# Side-chain changes in a minibinder against a bacterial START domain-containing protein

The target was a bacterial START domain-containing protein, or possibly one domain of it: MRAMLCGLLLFSIVTSAQPADWQLYKADDVTTVEYRRSDAQLLQIRAVTEADSKISAFLHLLEDTASISNWVANSEKAELLAKPDGNTHLVHTYFSAPWPVSKRDMVTQSVWQQDAASGVLTLLISDMGEHFPPVNGYVRMQQVQGQWTLTPLGNGRIKIAYQGQADPAGKLPRFIADKVALKATLSTFKQLSQLLAQYQKPYSGISE

The starting minibinder was: SEVEELLKEARKEVKELLKKYRKGKIDEEEFKEILRKIFSKYMKSPKFRERIDDWLEEKEGGNPVGFYQEIIREAE

Backbone model:
Amino acid sequence: MRAMLCGLLLFSIVTSAQPADWQLYKADDVTTVEYRRSDAQLLQIRAVTEADSKISAFLHLLEDTASISNWVANSEKAELLAKPDGNTHLVHTYFSAPWPVSKRDMVTQSVWQQDAASGVLTLLISDMGEHFPPVNGYVRMQQVQGQWTLTPLGNGRIKIAYQGQADPAGKLPRFIADKVALKATLSTFKQLSQLLAQYQKPYSGISE
Amino acid sequence: SEVEELLKEARKEVKELLKKYRKGKIDEEEFKEILRKIFSKYMKSPKFRERIDDWLEEKEGGNPVGFYQEIIREAE
């Protein structure tokens, strides 16, 4: 019986520490961007869109780091530092910022898998920035974490979902940093869906 | 209005900060840190944050950093 459990369950106040509900930033016919604040006080963002595309195109787009400024909002450039195996990228990404805000950079590892039964691609992003020297003129982002999920919908369409968080670090008011990140996410998702058309070719190890 | 008084106060603080910076009394990194502190103080006010949201809606597609830049320009 619930009521007869020890004082720890009567202190089910612990369960009230659940993350805040997702709040809407913006949505249109196919794209939704939402946010919440984590227990660690980091902004978490999730976004979903649909595109006429193969899953393989997304991996080709990610691998084409020379084109990053065409779709990742506020990016200047990216460098593919390593491909340790067929499913892993190590990337250094540089972001612009207008004065008086300082530029940011990040170093991330991406690892992906495709589920053989569903065809769903999952790509996990983790922060590697502490293992690399700082770059003069850039504030190194911290606690970068992300996940992409690409789901086949049939008829040549996919659902593209993202959830992530990062500490932008440095001297930027939280409210402004949040607005920058949300606007950048929406812009990136709109560019992504249009740009994928240019990358429609098979990717080694991906079934479609 | 309450938010207009907050904006006026913010412009005054930024004007004094700009004066020190242009005279070389502080360097650019000090300028950026003090500027962050000034705006973080005002952003504790819900009405100040609402004004920023309204500004962003008026500027359709506007850059959130543009609000900073506008206050700096107005303080000059």
């Amino acid at each position: 019986m619930r009521a007869m459990l020890c004082g720890l369950l009567l202190f089910s106040i612990v369960t009230s520490a659940q993350p805040a509900d997702w709040q809407l930033y913006k949505a249109d016919d196919v794209t939704t961007v939402e946010y919440r604040r984590s227990d660690a006080q980091l902004l978490q963002i999730r976004a979903v869109t649909e595109a006429d595309s193969k899953i393989s195109a997304f991996l080709h787009l990610l691998e084409d780091t020379a084109s990053i400024s065409n779709w990742v909002a506020n990016s200047e450039k990216a460098e593919l530092l390593a491909k340790p195996d067929g499913n892993t990228h190590l990337v250094h990404t540089y972001f612009s910022a207008p004065w008086p805000v300082s530029k940011r950079d990040m170093v991330t590892q991406s690892v992906w898998q495709q589920d053989a039964a569903s065809g769903v691609l999952t790509l996990l992003i983790s922060d590697m920035g502490e293992h690399f020297p700082p770059v003069n003129g850039y504030v190194r982002m911290q606690q970068v974490q992300g996940q992409w999920t690409l789901t086949p919908l049939g008829n040549g369409r996919i659902k593209i979902a993202y959830q992530g968080q990062a500490d932008p670090a440095g001297k930027l008011p939280r409210f402004i940093a949040d607005k920058v990140a949300l606007k950048a996410t929406l812009s990136t998702f709109k560019q992504l869906s249009q740009l994928l058309a240019q990358y429609q070719k098979p990717y080694s190890g991906i079934s479609e | 209005s309450e938010v207009e008084e907050l904006l006026k106060e913010a412009r005054k603080e930024v004007k004094e900060l700009l004066k020190k910076y242009r005279k070389g009394k502080i360097d650019e990194e000090e300028f950026k840190e003090i500027l962050r502190k000034i705006f973080s103080k005002y952003m504790k006010s819900p009405k100040f944050r609402e004004r920023i949201d309204d500004w962003l809606e008026e500027k359709e597609g506007g850059n959130p950093v543009g609000f900073y830049q506008e206050i700096i320009r107005e303080a000059e």

The structures and outcomes described here were all computed, and none was measured in an assay.

1. Phe31→Tyr, in the binder's second helix, was predicted to bind worse than the starting design, which served as the baseline. Phe31 had rested against the target's Trp99. Tyrosine keeps that ring but adds a hydroxyl, which needs both room and a hydrogen-bond partner, and the site may have lacked one or the other. The variant could not be placed reliably on the target, so its own contacts were unknown.

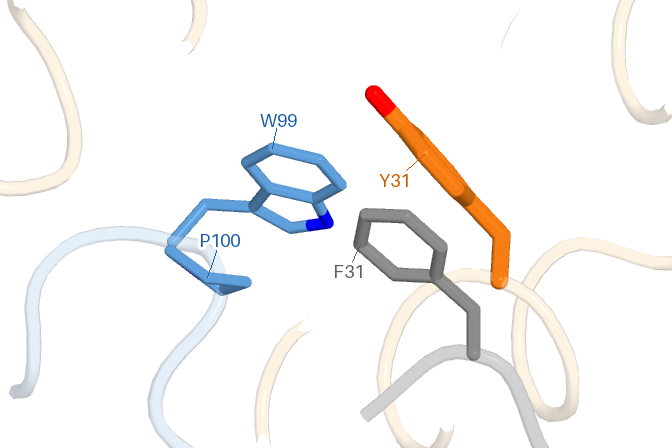
Phe31→Tyr beside target Trp99 and Pro100, with the old side chain in gray, the new one in orange and the target's residues in blue. The close-ups each come from a single predicted structure, whose polar contacts are dashed; the text goes by what most predictions agree on, which may be fewer bonds.

2. Met43→Leu, farther along helix 2, scored level with the baseline and was not kept. Methionine had touched Phe175 and Ile176 at the beginning of a target helix, whereas leucine touched Pro173 and Phe175. One nonpolar side chain had replaced another, and the small shift in contacts appeared to be an even trade.

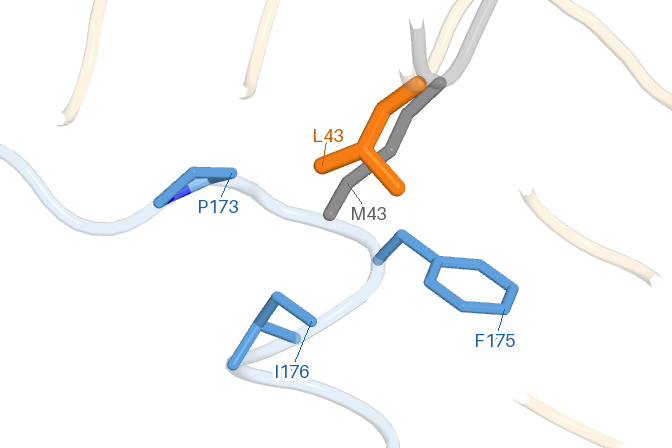
Met43→Leu, shown with target Pro173, Phe175 and Ile176.

3. The calculation disfavored Arg49→Val in the binder's helix 3. Arginine had lain against the ring of target Phe175, and the variant gave no dependable model of the complex for comparison. Valine is short, uncharged and, being β-branched, less comfortable in a helix. Any of those properties could have contributed, so the loss could not be assigned to the Phe175 contact alone.

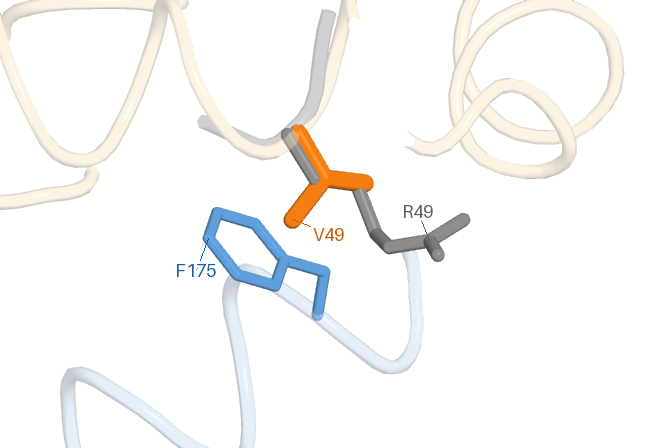
Arg49→Val next to the target's Phe175.

4. Asp53→Asn, one turn along the same helix, was predicted to destabilize the complex severely. Asp53 had formed a salt bridge with target Lys179, and with asparagine there the binder's position on the target became uncertain. Because the amide is nearly the same size and shape as the carboxylate, the likeliest reading was that the negative charge opposite Lys179 mattered.

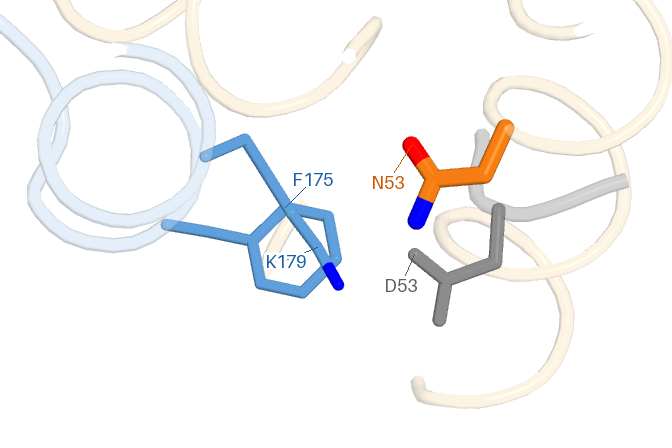
Asp53→Asn with target Phe175 and Lys179, the variant superimposed on the baseline's pose.

5. Glu28→Trp, near the start of the binder's helix 2, brought a large predicted loss. The glutamate had been hydrogen-bonded to target Trp99. An indole cannot accept a hydrogen bond as a carboxylate does, and it is much bulkier, so either a lost bond or crowding was plausible. The modelled arrangement of the variant was too uncertain to tell them apart.

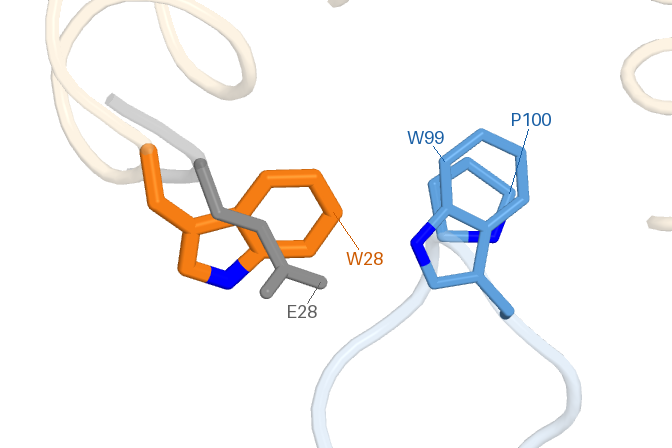
Glu28→Trp alongside target Trp99 and Pro100.

6. Arg36→Phe, in the middle of helix 2, was predicted to stabilize the complex, and this variant became the baseline. Arginine had run along Lys171, Leu172 and Pro173 of one target loop. Phenylalanine kept Leu172 and Pro173 and also reached Pro100 and Val101 of another, so the ring probably suited a nonpolar patch between the loops better than a charged group had. Elsewhere, binder Lys32 exchanged its hydrogen bond to target Ser102 for contact with Pro100, and binder Ile52 met target Ile176. The binder's Met43 and Tyr68 lost touch with Ile176 and Pro100, respectively.

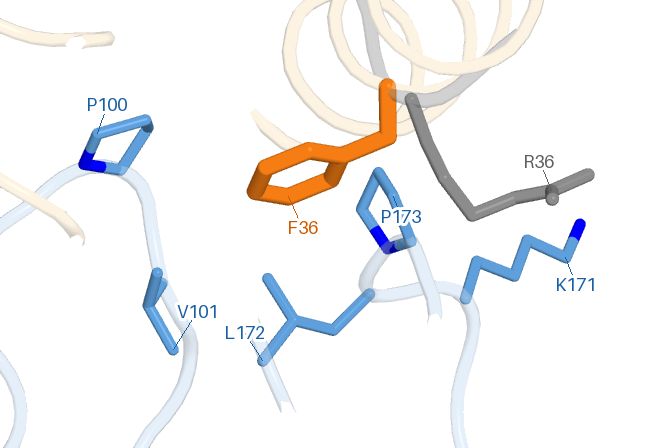
Arg36→Phe among target Pro100, Val101, Lys171, Leu172 and Pro173.

7. Phe36→Lys scored below the new baseline, so phenylalanine stayed. Lysine lay along target Lys171, Leu172 and Pro173, much as arginine had, and added a hydrogen bond to the backbone of Gly170, but it did not reach Pro100 or Val101. Binder Glu29 gained a salt bridge with target Lys171, while binder Lys32 left Pro100, touched Lys171 and recovered its bond to Ser102. These mostly polar additions apparently did not make up for a hydrophobic ring spanning both loops.

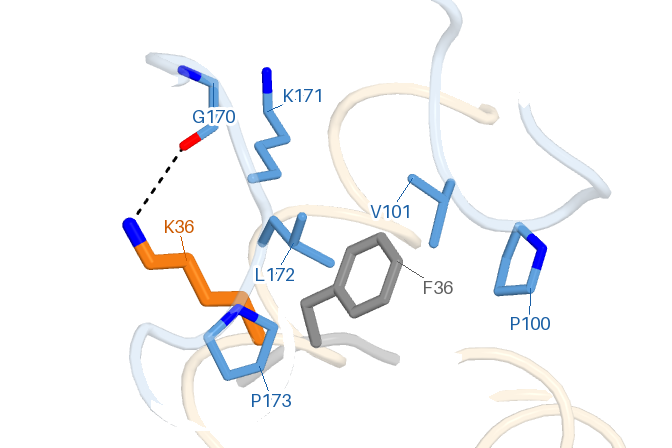
Phe36→Lys with target Pro100, Val101 and the stretch from Gly170 to Pro173.

8. Arg49→Lys made no appreciable difference to predicted binding, and arginine was retained. Lysine had no consistent contact with the target, where arginine had met Phe175, and binder Tyr68 also slipped off target Pro173. The Phe175 contact from this position therefore looked dispensable. Taken with the valine variant, this suggested that length, positive charge or compatibility with the helix counted for more.

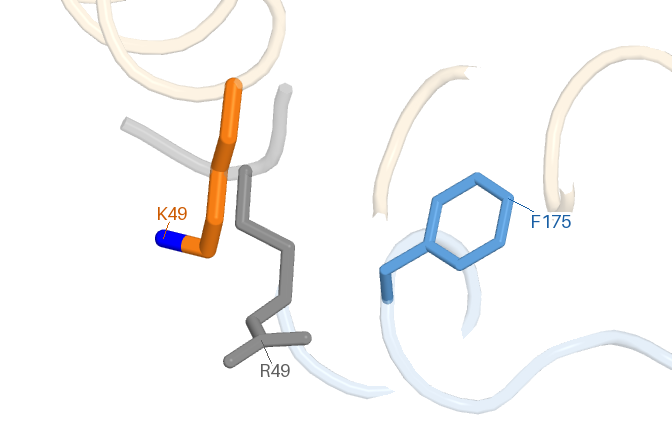
Arg49→Lys, drawn with target Phe175.

9. Ser40→Arg, in the binder's helix 2, was neutral in the calculation and was not carried forward. Serine had only grazed target Pro173. Arginine settled against that proline and hydrogen-bonded to the backbone of Lys171. The added contacts brought no evident benefit, perhaps because ordering a long, flexible side chain offset them.

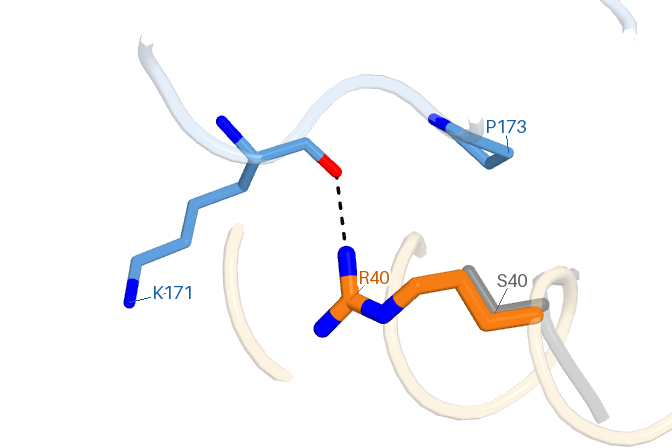
Ser40→Arg near the target's Lys171 and Pro173.

10. With Phe39→Tyr, at the neighboring position, the design was predicted to bind worse. Phe39 had made only marginal contact with target Pro173, and tyrosine made none that persisted, although binder Met43 regained target Ile176. These small shifts did not explain the loss. The hydroxyl may have been awkward in otherwise nonpolar packing, but that was conjecture.

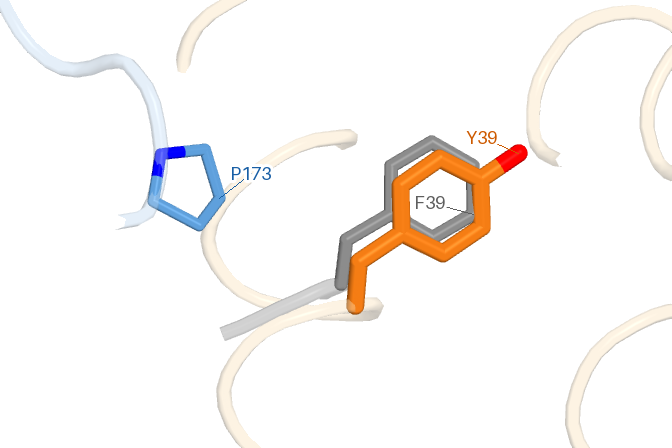
Phe39→Tyr and the target's Pro173.

11. Gly62→Glu, in the loop between the binder's helices 3 and 4, produced a large predicted gain and joined Phe36 in the baseline. Like the glycine, the glutamate merely brushed target Lys183, with no salt bridge in the model. Binder Asn63 came into contact with target Pro98, and the backbone hydrogen bond from binder Gly61 to Lys183 disappeared. The contacts did not account for so large an effect. Longer-range attraction to the target's lysines, or a loop made less flexible by losing a glycine, were possible reasons.

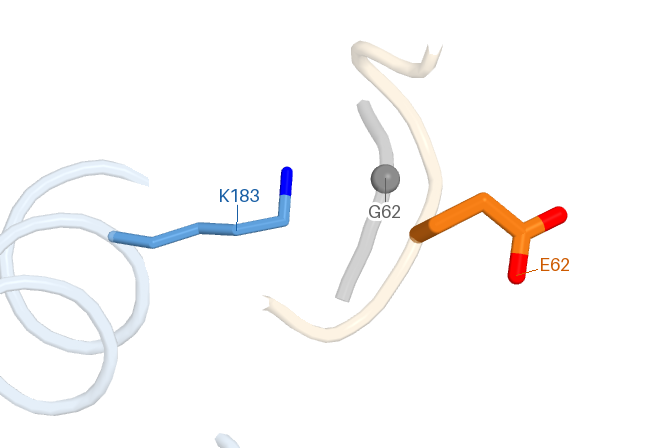
Gly62→Glu beside target Lys183.

12. Glu33→Gln, back in helix 2, left the computed stability of the complex about where it was, and the baseline stood. In that baseline, Glu33 lay against target Lys171 and formed a salt bridge with it, while glutamine scarcely reached the lysine. A similar acid-to-amide change had been very costly at binder Asp53, so this salt bridge seemed to carry much less weight.

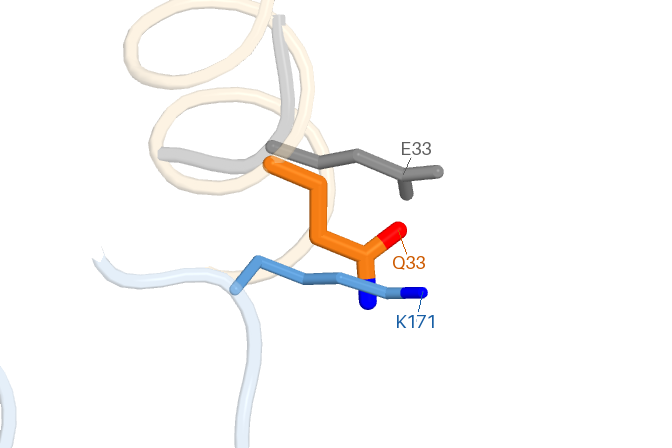
Glu33→Gln with the target's Lys171.

13. Asn63→Val, in the binder loop before helix 4, was strongly disfavored by the calculation. Asparagine had sat against target Pro98, but valine made only glancing contact with Pro98 and Lys183. A new backbone hydrogen bond between binder Glu62 and target Lys183 did not compensate. Asparagine often caps the start of a helix and tolerates backbone angles that valine resists, so the change may have disturbed the loop's shape as well as its contact.

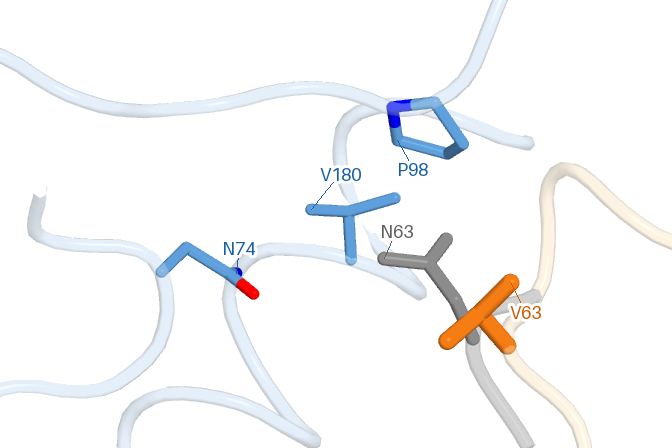
Asn63→Val amid target Asn74, Pro98 and Val180.

14. Gly66→Tyr, in helix 4, gave neither a predicted gain nor a loss and was left out. Glycine had made no lasting contact, whereas the tyrosine leaned on target Pro98. Binder Met43 picked up target Pro173 and Ile176, and binder Tyr68 regained Pro100, but the binder's Ile52 and Ile72 parted from Ile176 and Pro100, respectively. The ring seemed to redistribute the packing without improving it.

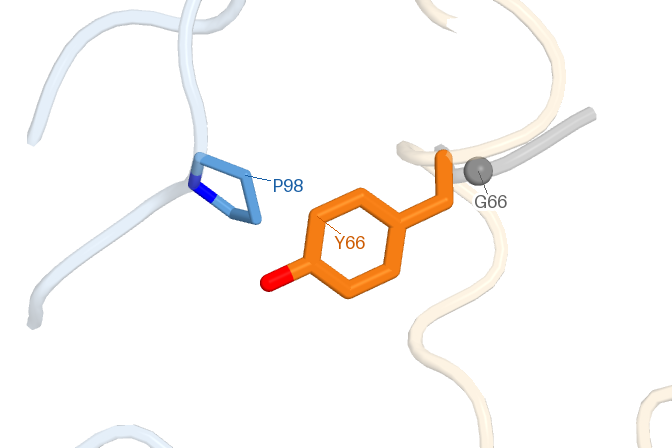
Gly66→Tyr next to target Pro98.

15. Glu33→Tyr was predicted to destabilize the complex. Tyrosine still lay against target Lys171 but could not form the salt bridge. Since glutamine had given up that bridge at no clear cost, the missing charge was an unlikely explanation by itself. More probably a bulky aromatic ring suited this position less well than a flexible polar side chain.

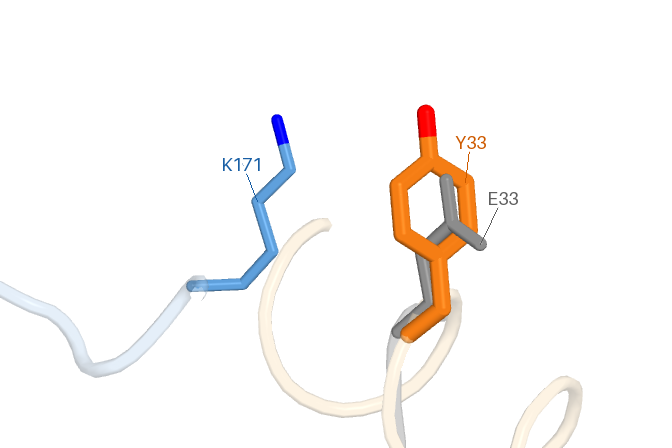
Glu33→Tyr alongside target Lys171.

16. Met43→Glu scored far above the baseline and was carried forward with Phe36 and Glu62. In that baseline, methionine had touched only Phe175 of the target. Glutamate lay against Pro173 and Phe175 and hydrogen-bonded to the backbone of Arg174, Phe175 and Ile176. Those residues open a target helix, where free amide groups and the positive end of the helix dipole favor a carboxylate. Such capping, which neither methionine nor leucine can supply, probably explained the gain. Elsewhere, the binder's Phe39, Asp53 and Pro64 gained contact with target Pro173, Phe175 and Ile176, respectively, while binder Glu33 lost both its packing and its salt bridge with Lys171.

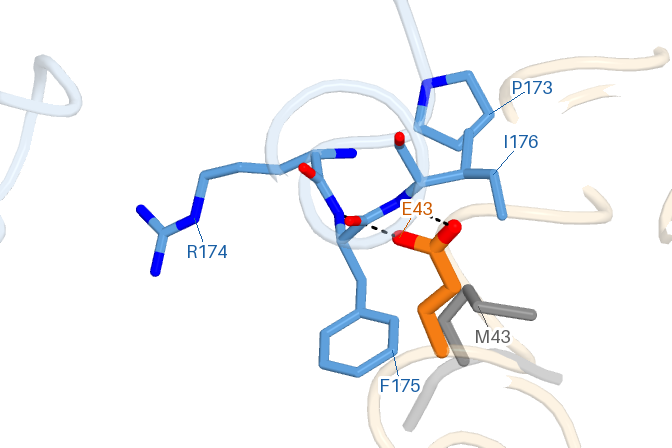
Met43→Glu with target Pro173, Arg174, Phe175 and Ile176.

17. Asp27→Asn, in the binder loop leading into helix 2, was predicted to bind about as well as the baseline and was not adopted. Neither side chain engaged the target consistently, which fitted a position where the charge had little bearing on the interface.

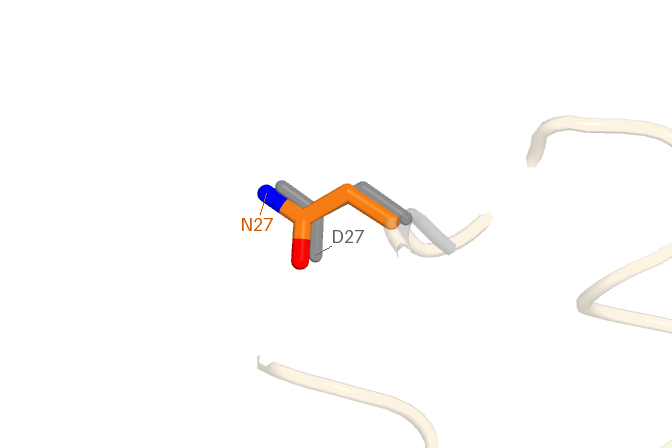
Asp27→Asn, with no target residue near enough to be drawn.

The best design of the series was variant 16, which combined Arg36→Phe, Met43→Glu and Gly62→Glu. It was predicted to bind far better than the starting design, and its interface was modelled with confidence.

Its sequence was: SEVEELLKEARKEVKELLKKYRKGKIDEEEFKEILFKIFSKYEKSPKFRERIDDWLEEKEGENPVGFYQEIIREAE

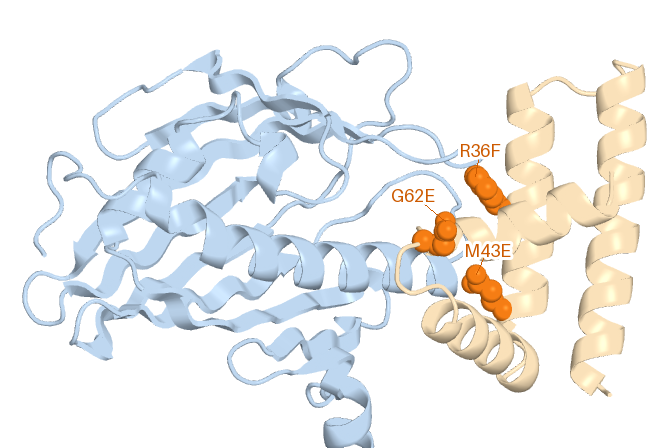
The whole final complex, with the target in pale blue, the binder in pale orange and the side chains that differ from the start as orange spheres.

Overall, the predictions favored a binder that covered the target's proline-bearing loops with nonpolar side chains. Binder Phe36 spanned target Pro100 and Val101 on one side and Lys171 to Pro173 on the other. The binder's Phe31, Leu35 and Ile72 covered the Trp99–Pro100 stretch, and its Phe39 and Tyr68 met Pro173. Binder Pro64 sat against the target helix and Val65 against Pro98 and Val101. Of these positions, only 31, 36 and 39 were varied, and phenylalanine was preferred at each.

Around that packing, the calculation favored well-placed acids on the binder: Glu43 at the exposed backbone of target Arg174 to Ile176, Asp53 opposite Lys179, Glu28 at Trp99, and Glu62 near Lys183, though the reason for the last was unclear. It also preferred asparagine at binder position 63, arginine or lysine at 49, and glutamate or glutamine at 33. The changes to avoid were a neutral amide at 53, tryptophan at 28, a basic side chain at 36, valine at 49 or 63, and tyrosine at 31, 33 or 39. Simply adding contacts with a larger side chain, as at 40 and 66, brought no predicted gain.